The target is a DUF167 domain-containing protein from Candidatus Magnetobacterium casensis.

Target sequence: MQPCYNKSATGIVVSIKVIPRAAGNEVVGCVDGVLRIRVTAAPVDGQANKLLVELLCKHIKSRDASARIKKSDIRIIKGKKSKNKLVEITGIDSI

Starting nanobody, numbered sequentially along the chain: QVQLVESGGGLVQAGGSLRLSCAASGRTISTEIVGWFRQAPGKEREFVAVVFGNGGRTDYAHSVKGRFTISRDNAKNTVYLQMNSLKPEDTAVYYCAVLGLLARDEYYSYWGQGTQVTVSS

Modelled complex:
Amino acid sequence: MQPCYNKSATGIVVSIKVIPRAAGNEVVGCVDGVLRIRVTAAPVDGQANKLLVELLCKHIKSRDASARIKKSDIRIIKGKKSKNKLVEITGIDSI
Amino acid sequence: QVQLVESGGGLVQAGGSLRLSCAASGRTISTEIVGWFRQAPGKEREFVAVVFGNGGRTDYAHSVKGRFTISRDNAKNTVYLQMNSLKPEDTAVYYCAVLGLLARDEYYSYWGQGTQVTVSS
Repeated sequence: MQPCYNKSATGIVVSIKVIPRAAGNEVVGCVDGVLRIRVTAAPVDGQANKLLVELLCKHIKSRDASARIKKSDIRIIKGKKSKNKLVEITGIDSI
Repeated sequence: QVQLVESGGGLVQAGGSLRLSCAASGRTISTEIVGWFRQAPGKEREFVAVVFGNGGRTDYAHSVKGRFTISRDNAKNTVYLQMNSLKPEDTAVYYCAVLGLLARDEYYSYWGQGTQVTVSS
């Protein structure tokens, strides 16, 4: 089973598929090397990207309450205007 | 859809140098994120170095910083790892990977089969 992230020096690089216009916001899980995330917004505007970053922060904290993740630690490096995104997250070693 | 082939590994004495190559075919990797990883016997695969985007940021594991240099030759569709001042603890199978290559509308990581580096004391 292929993981949806790869380690880097300071964190991870994760492959994400955004499922837009969903009934709610949630991290669904890793399927075939891609982390699937439902959002209520359209996938191509800045509001969807801001929401994605917020969901990732909440998800990381929910899995590790000691995590000191900040929104600035999460950077969309590919696909800012696409439902398919590549995201760098510093300060963690898994998701 | 992309194939990565590592080469340049071998046996070298401590203090020596090797240059690893990661040649890509099937797709251009000139603007892709490319990393080197290594796995020693009985250990988990670990990060070594990465180059982001077209001529972009590089980053290194602390254990190799100052000794190893990642670089890219877009004319040859190839990424290199120059390894200087090699130590026995650098002994491992070295893998290259393209991180987040767009295929069928999603980003995937693709890995080479690895090249053995053995550093004798």

All structures and binding effects described here are computed, not measured.

## Round 1: L99->F/S109->L

What happens with larger hydrophobic residues at two CDR3 positions? L99->F/S109->L is computed to be strongly unfavorable. In the starting design, our first reference, L99 rests against the target's N6, while S109 hydrogen bonds to N6 and, through its backbone, to target Q2. The variant has no reliable docking. Leucine gives up a hydroxyl and phenylalanine may crowd the site, but either swap could be responsible.

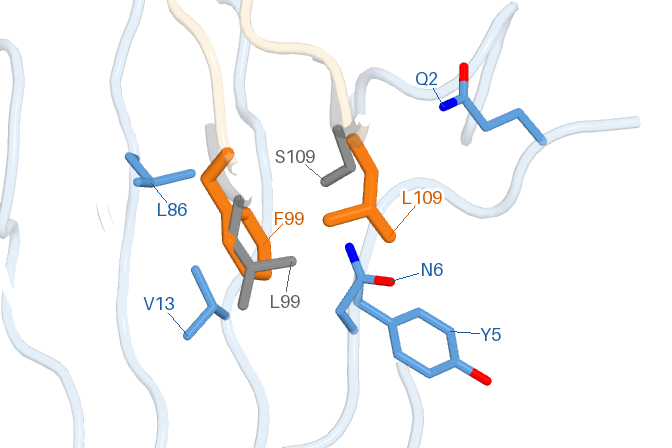
L99->F/S109->L laid onto the earlier pose near target Q2, N6 and V13, with old side chains gray, new ones orange and target residues blue. Here and below, any dashes link polar atoms that lie close in one sampled model; a bond that most other predictions lack is treated as absent in the text.

## Round 2: L102->E

How does an acid fare at CDR3 position 102? L102->E comes out behind in the prediction. The leucine has no consistent contact with the target, yet with glutamate the binding pose becomes uncertain. The contacts do not explain why.

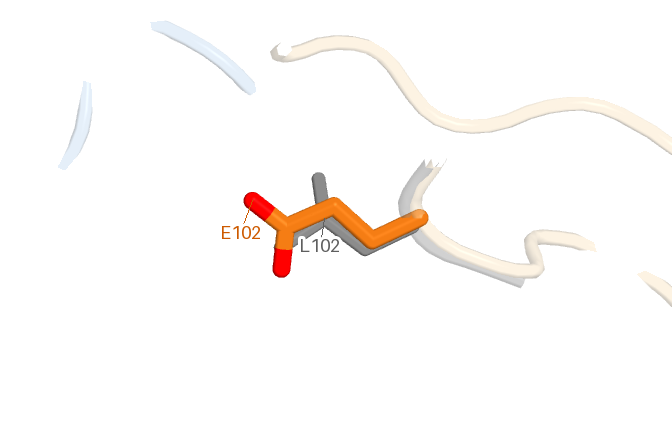
L102->E, with no target residue close enough to be drawn.

## Round 3: G100->D

Can the CDR3 glycine take a side chain? G100->D is heavily disfavored by the calculation. G100 makes a backbone hydrogen bond to the target's K78, and the aspartate variant finds no convincing pose. This spot may need glycine's small size or its backbone freedom.

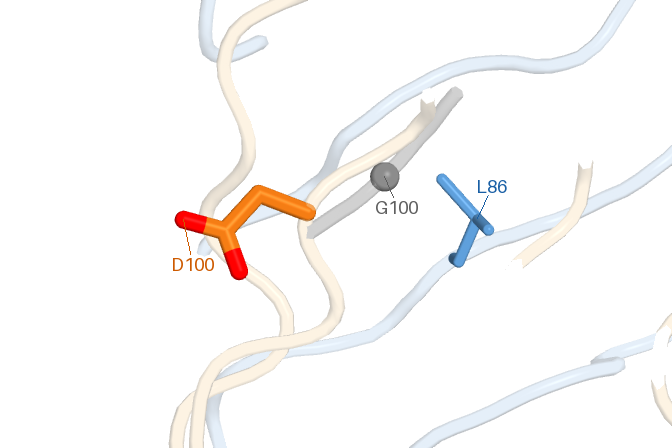
G100->D laid onto the earlier pose beside target L86.

## Round 4: L102->E/Y108->K

What if the glutamate comes with a lysine further along CDR3? L102->E/Y108->K is computed to be favorable and becomes the reference. Y108 only grazes the target's S15, D32 and V34, whereas K108 forms a salt bridge with D32, hydrogen bonds to its backbone and lies against V34. E102 just brushes target K78.

Nearby, the binder's D105 takes over from E106 as the salt-bridge partner of target K17 and adds a backbone bond to it, and the binder's Y107 gains contact with target G79. Since L102->E lost ground by itself, the lysine is the likelier contributor, though it is never tested alone.

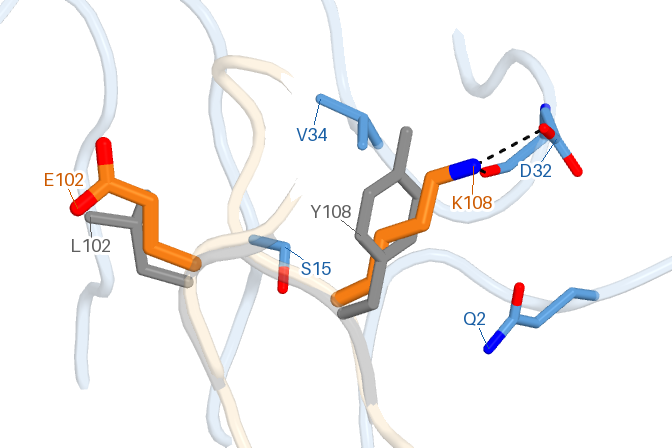
L102->E/Y108->K with target Q2, S15, D32 and V34.

## Round 5: D59->N/S109->N

Does asparagine suit positions 59 and 109? D59->N/S109->N falls far behind in the prediction, with no dependable pose. In the reference, D59 in CDR2 touches the target's A9 and sits close to the like-charged E88, while S109 bonds to target N6. Any relief from removing that repulsion is evidently not enough, and the two swaps cannot be judged separately.

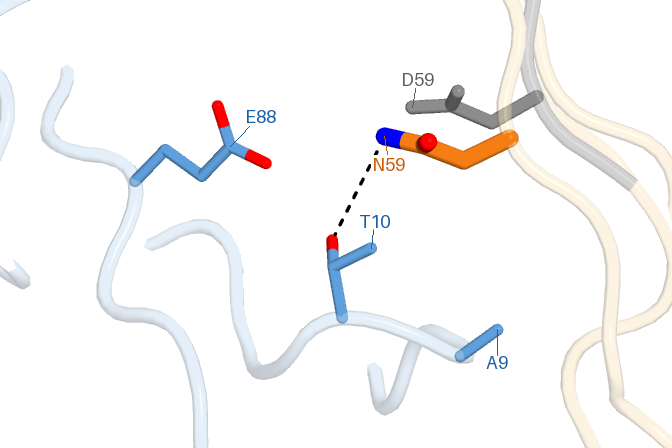
D59->N with target A9, T10 and E88.

## Round 6: E32->D

Will a shorter acid do in CDR1? The calculation strongly disfavors E32->D. The binder's E32 forms a salt bridge with the target's K78, and with aspartate the complex no longer docks reliably. The charge is unchanged, so glutamate's extra reach probably matters.

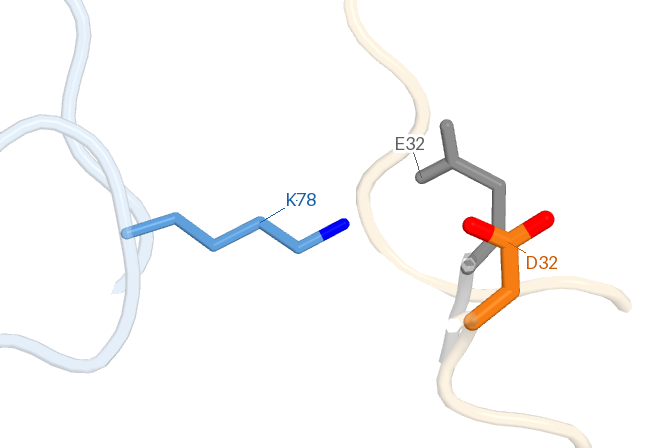
E32->D with target K78.

## Round 7: K108->E

What does reversing the charge at 108 do? K108->E is computed to be very unfavorable. The lysine pairs with the target's D32 and leans on V34, while the glutamate variant has no trustworthy pose. An acid here would face another acid, so repulsion likely replaces attraction.

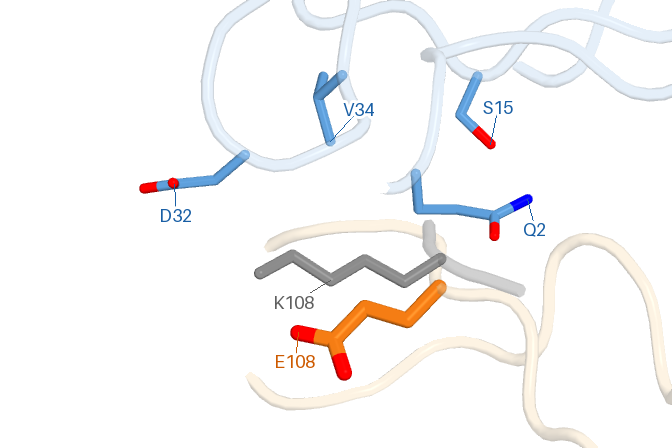
K108->E with target Q2, S15, D32 and V34.

## Round 8: R57->K/G100->R

How about lysine in CDR2 together with arginine in CDR3? R57->K/G100->R comes out far behind in the prediction, and its docking is uncertain. The binder's R57 bridges to the target's E88, despite the target's R75 nearby, and G100 bonds to target K78. The loss fits round 3's suggestion that position 100 needs glycine, but the lysine may share the blame.

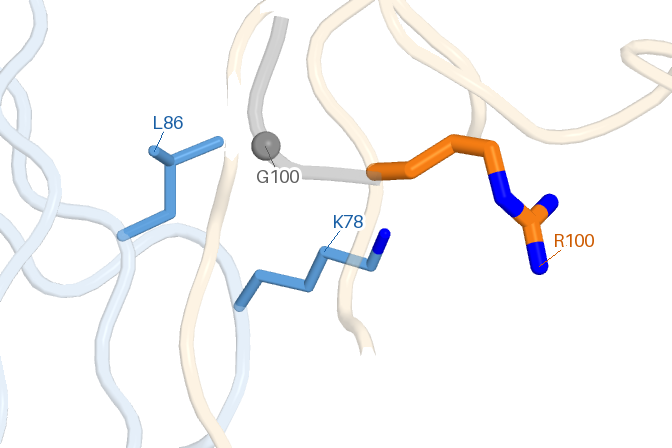
G100->R laid onto the earlier pose near target K78 and L86.

## Round 9: L99->V

Can position 99 be smaller? L99->V is disfavored by the calculation. Valine touches the target's V13 in place of N6. The binder's framework E44 gains a salt bridge with target K7 and its E106 settles against target K17, but its Y107 loses target G79. Valine may simply be too short to fill leucine's space.

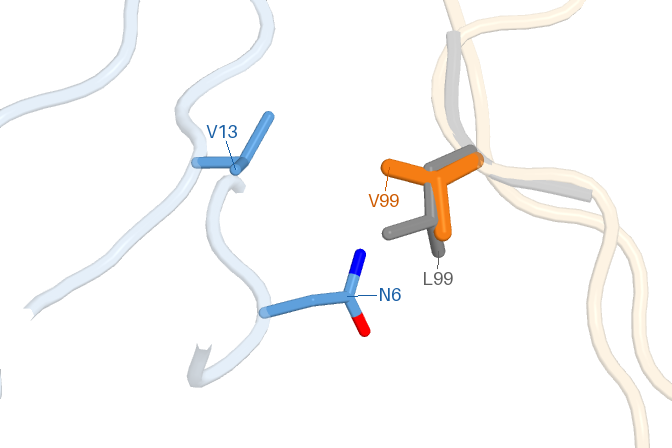
L99->V with target N6 and V13.

## Round 10: I33->V

What about trimming a hydrophobic residue in CDR1? I33->V comes out ahead in the prediction and is carried forward as the reference. Isoleucine lies against the target's I77, whereas valine meets L86, and the binder's L99 now reaches target V13 as well as N6. The smaller side chain plausibly lets these surfaces fit together more closely.

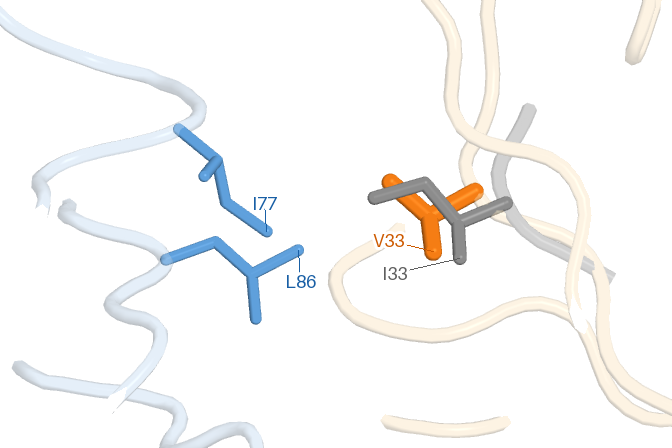
I33->V with target I77 and L86.

## Round 11: L99->I

Does branching matter at 99 when size stays the same? L99->I is computed to be about neutral, so leucine stays. Isoleucine keeps the contact with the target's N6 and trades V13 for L86, while the binder's S109 loses its backbone bond to target Q2. A side chain of this size seems to serve in either shape.

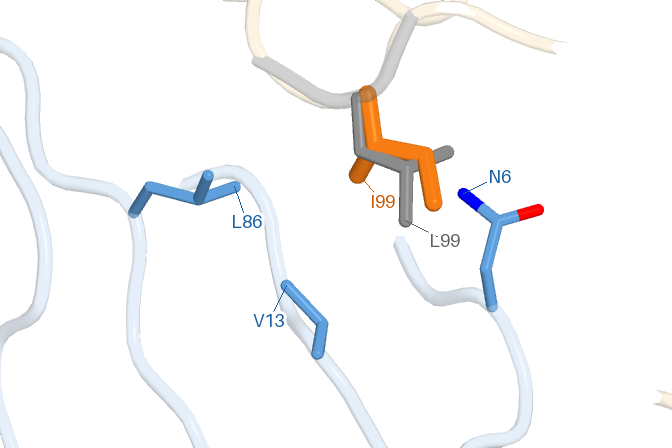
L99->I with target N6, V13 and L86.

## Round 12: D105->G

How much does the side chain at CDR3 position 105 contribute? D105->G comes out roughly level in the prediction and is not kept. Glycine gives up the salt bridge with the target's K17 and a side-chain hydrogen bond to N84, but retains the backbone bonds to both. The backbone appears to do the important work here.

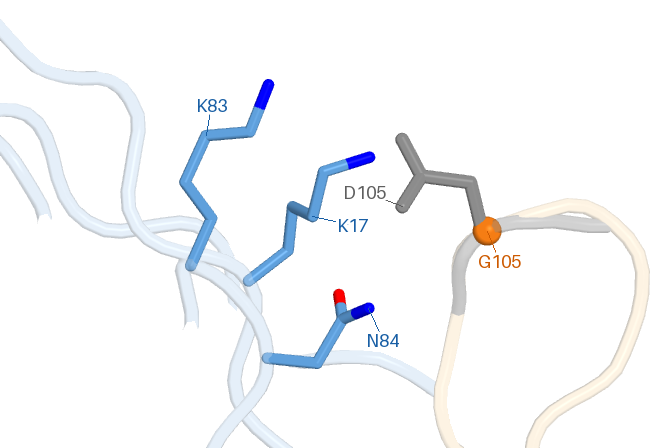
D105->G with target K17, K83 and N84.

## Round 13: Y107->F

Is the tyrosine's hydroxyl needed in CDR3? The calculation is essentially indifferent to Y107->F, and the reference stands. Both residues make a backbone bond to the target's S15 and nestle against K78, G79, N84, K85 and L86. The hydroxyl seems to add little.

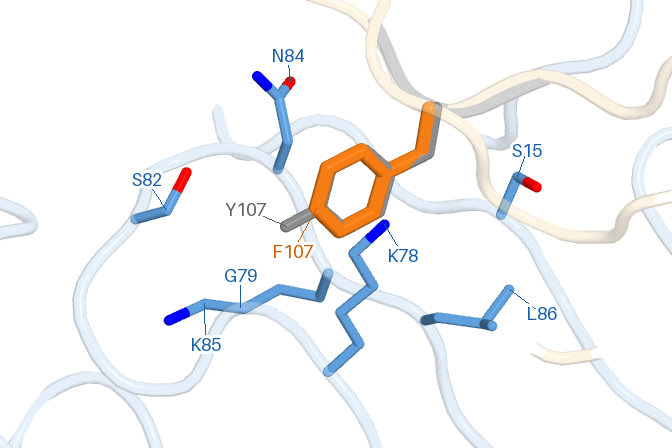
Y107->F with target S15, K78, G79, N84, K85 and L86.

## Round 14: E32->R

Can the binder's position 32 carry a positive charge? E32->R is computed to be strongly unfavorable, leaving no credible pose. Arginine cannot replace glutamate's salt bridge with the target's K78 and would probably repel that lysine. Together with round 6, this suggests that both charge and length count.

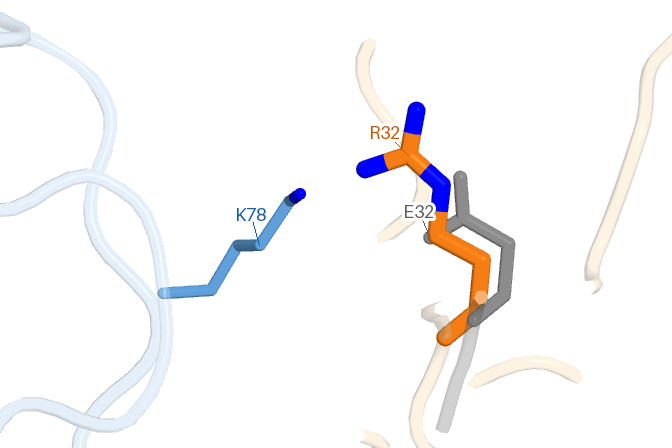
E32->R with target K78.

## Round 15: L99->P

What does proline do at 99? L99->P ends up far behind in the prediction. A backbone bond to the target's S15 appears, but leucine's contacts with N6 and V13 vanish, as does the bond from the binder's S109 to target Q2. Proline probably fills the space poorly and may also bend the start of CDR3.

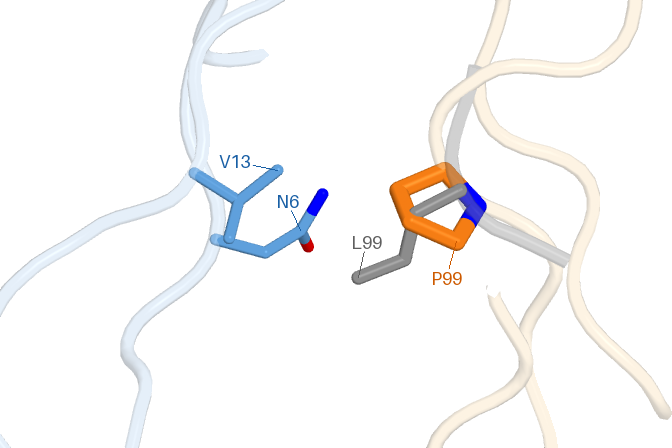
L99->P with target N6 and V13.

## Round 16: Y107->R

Does position 107 have to be aromatic? Y107->R is computed to make little difference, and tyrosine remains. Arginine keeps the backbone bond to the target's S15 and the contacts with K78, N84 and K85. It loses G79 and L86 but hydrogen bonds to the backbone of N84.

Elsewhere, the binder's T31 replaces G100 in bonding to target K78, and its E102 bonds to target N84. The binder's K108 presses closer on target D32, while its E106 leaves target V34. These gains and losses may roughly cancel.

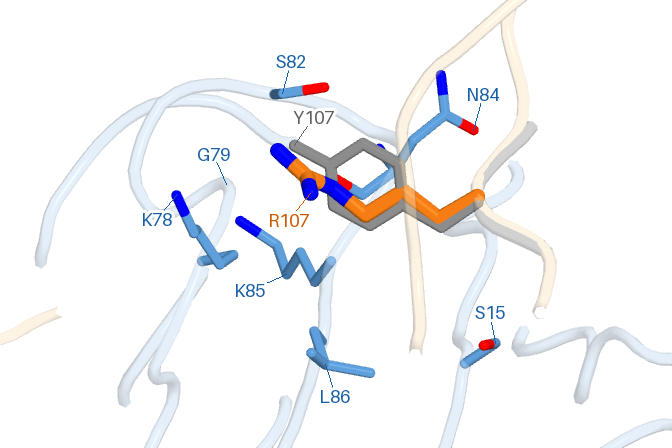
Y107->R with target S15, K78, G79, N84, K85 and L86.

## Round 17: E106->P

How does proline fare at CDR3 position 106? The calculation disfavors E106->P by a wide margin. Proline keeps the contact with the target's V34 and touches K17, but the salt bridge with R36 is gone. The binder's D105 also loses its backbone bonds to target K17 and N84, and its Y107 loses target G79. The cost likely combines a missing charge with a distorted backbone.

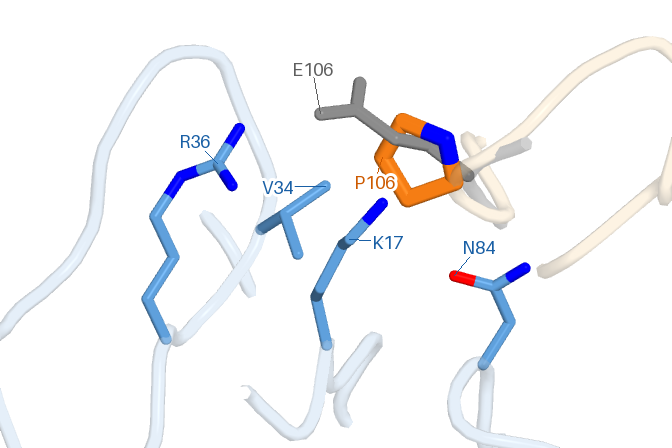
E106->P with target K17, V34, R36 and N84.

## Round 18: S109->T

What does an extra methyl group do at 109? S109->T is favored by the calculation and becomes the reference. Like serine, threonine hydrogen bonds to the target's N6 and, through its backbone, to Q2. The unchanged contacts do not explain the gain, though the branched side chain might steady the backbone.

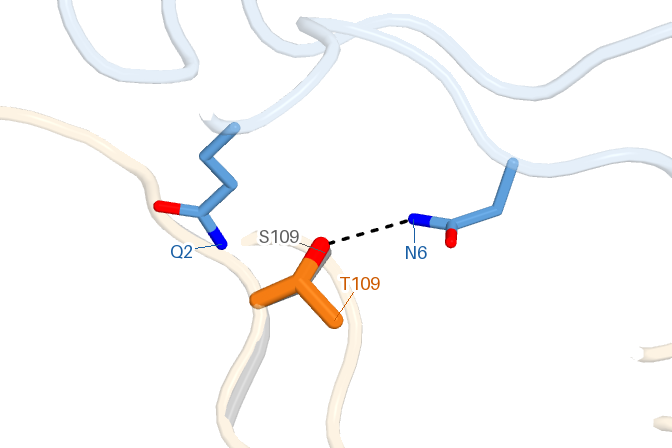
S109->T with target Q2 and N6.

## What the predictions favor

The best design carries I33->V/L102->E/Y108->K/S109->T. It comes out far ahead of the start in the prediction, with a confidently modelled interface.

Final sequence: QVQLVESGGGLVQAGGSLRLSCAASGRTISTEVVGWFRQAPGKEREFVAVVFGNGGRTDYAHSVKGRFTISRDNAKNTVYLQMNSLKPEDTAVYYCAVLGLEARDEYKTYWGQGTQVTVSS

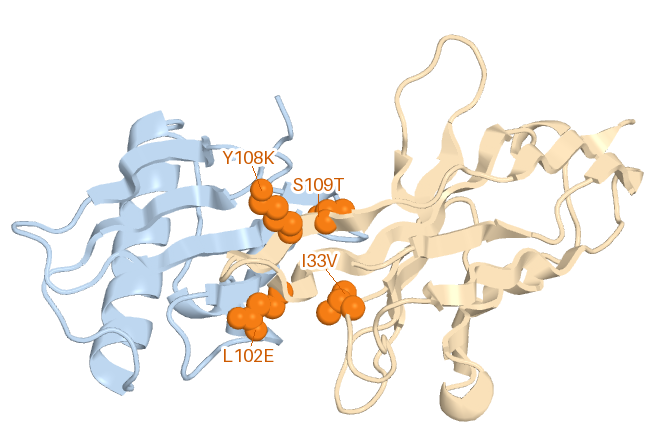
The final complex, with the target pale blue, the binder pale orange and side chains that differ from the start as orange spheres.

The predictions favor a binder whose CDR3 carries most of the interface, with backbone hydrogen bonds from G100, D105, Y107 and T109 to the target's K78, K17, N84, S15 and Q2. Around these, they favor matched charges: the binder's E32 facing target K78, its K108 facing target D32, and its E106 facing target R36. The binder's R57 pairs with target E88 and its F37, F47 and F52 add packing, though none of these is tested alone.

Elsewhere on the binder, fit matters. The calculation prefers valine at 33 against target L86, leucine or isoleucine at 99 against target N6, glycine at 100 and threonine at 109. It is more permissive at 105, where glycine serves, and at 107, where tyrosine, phenylalanine and arginine fare alike.

The changes it argues against are shortening the acid at 32, reversing the charge at 32 or 108, adding a side chain at 100, shrinking 99, and placing proline at 99 or 106.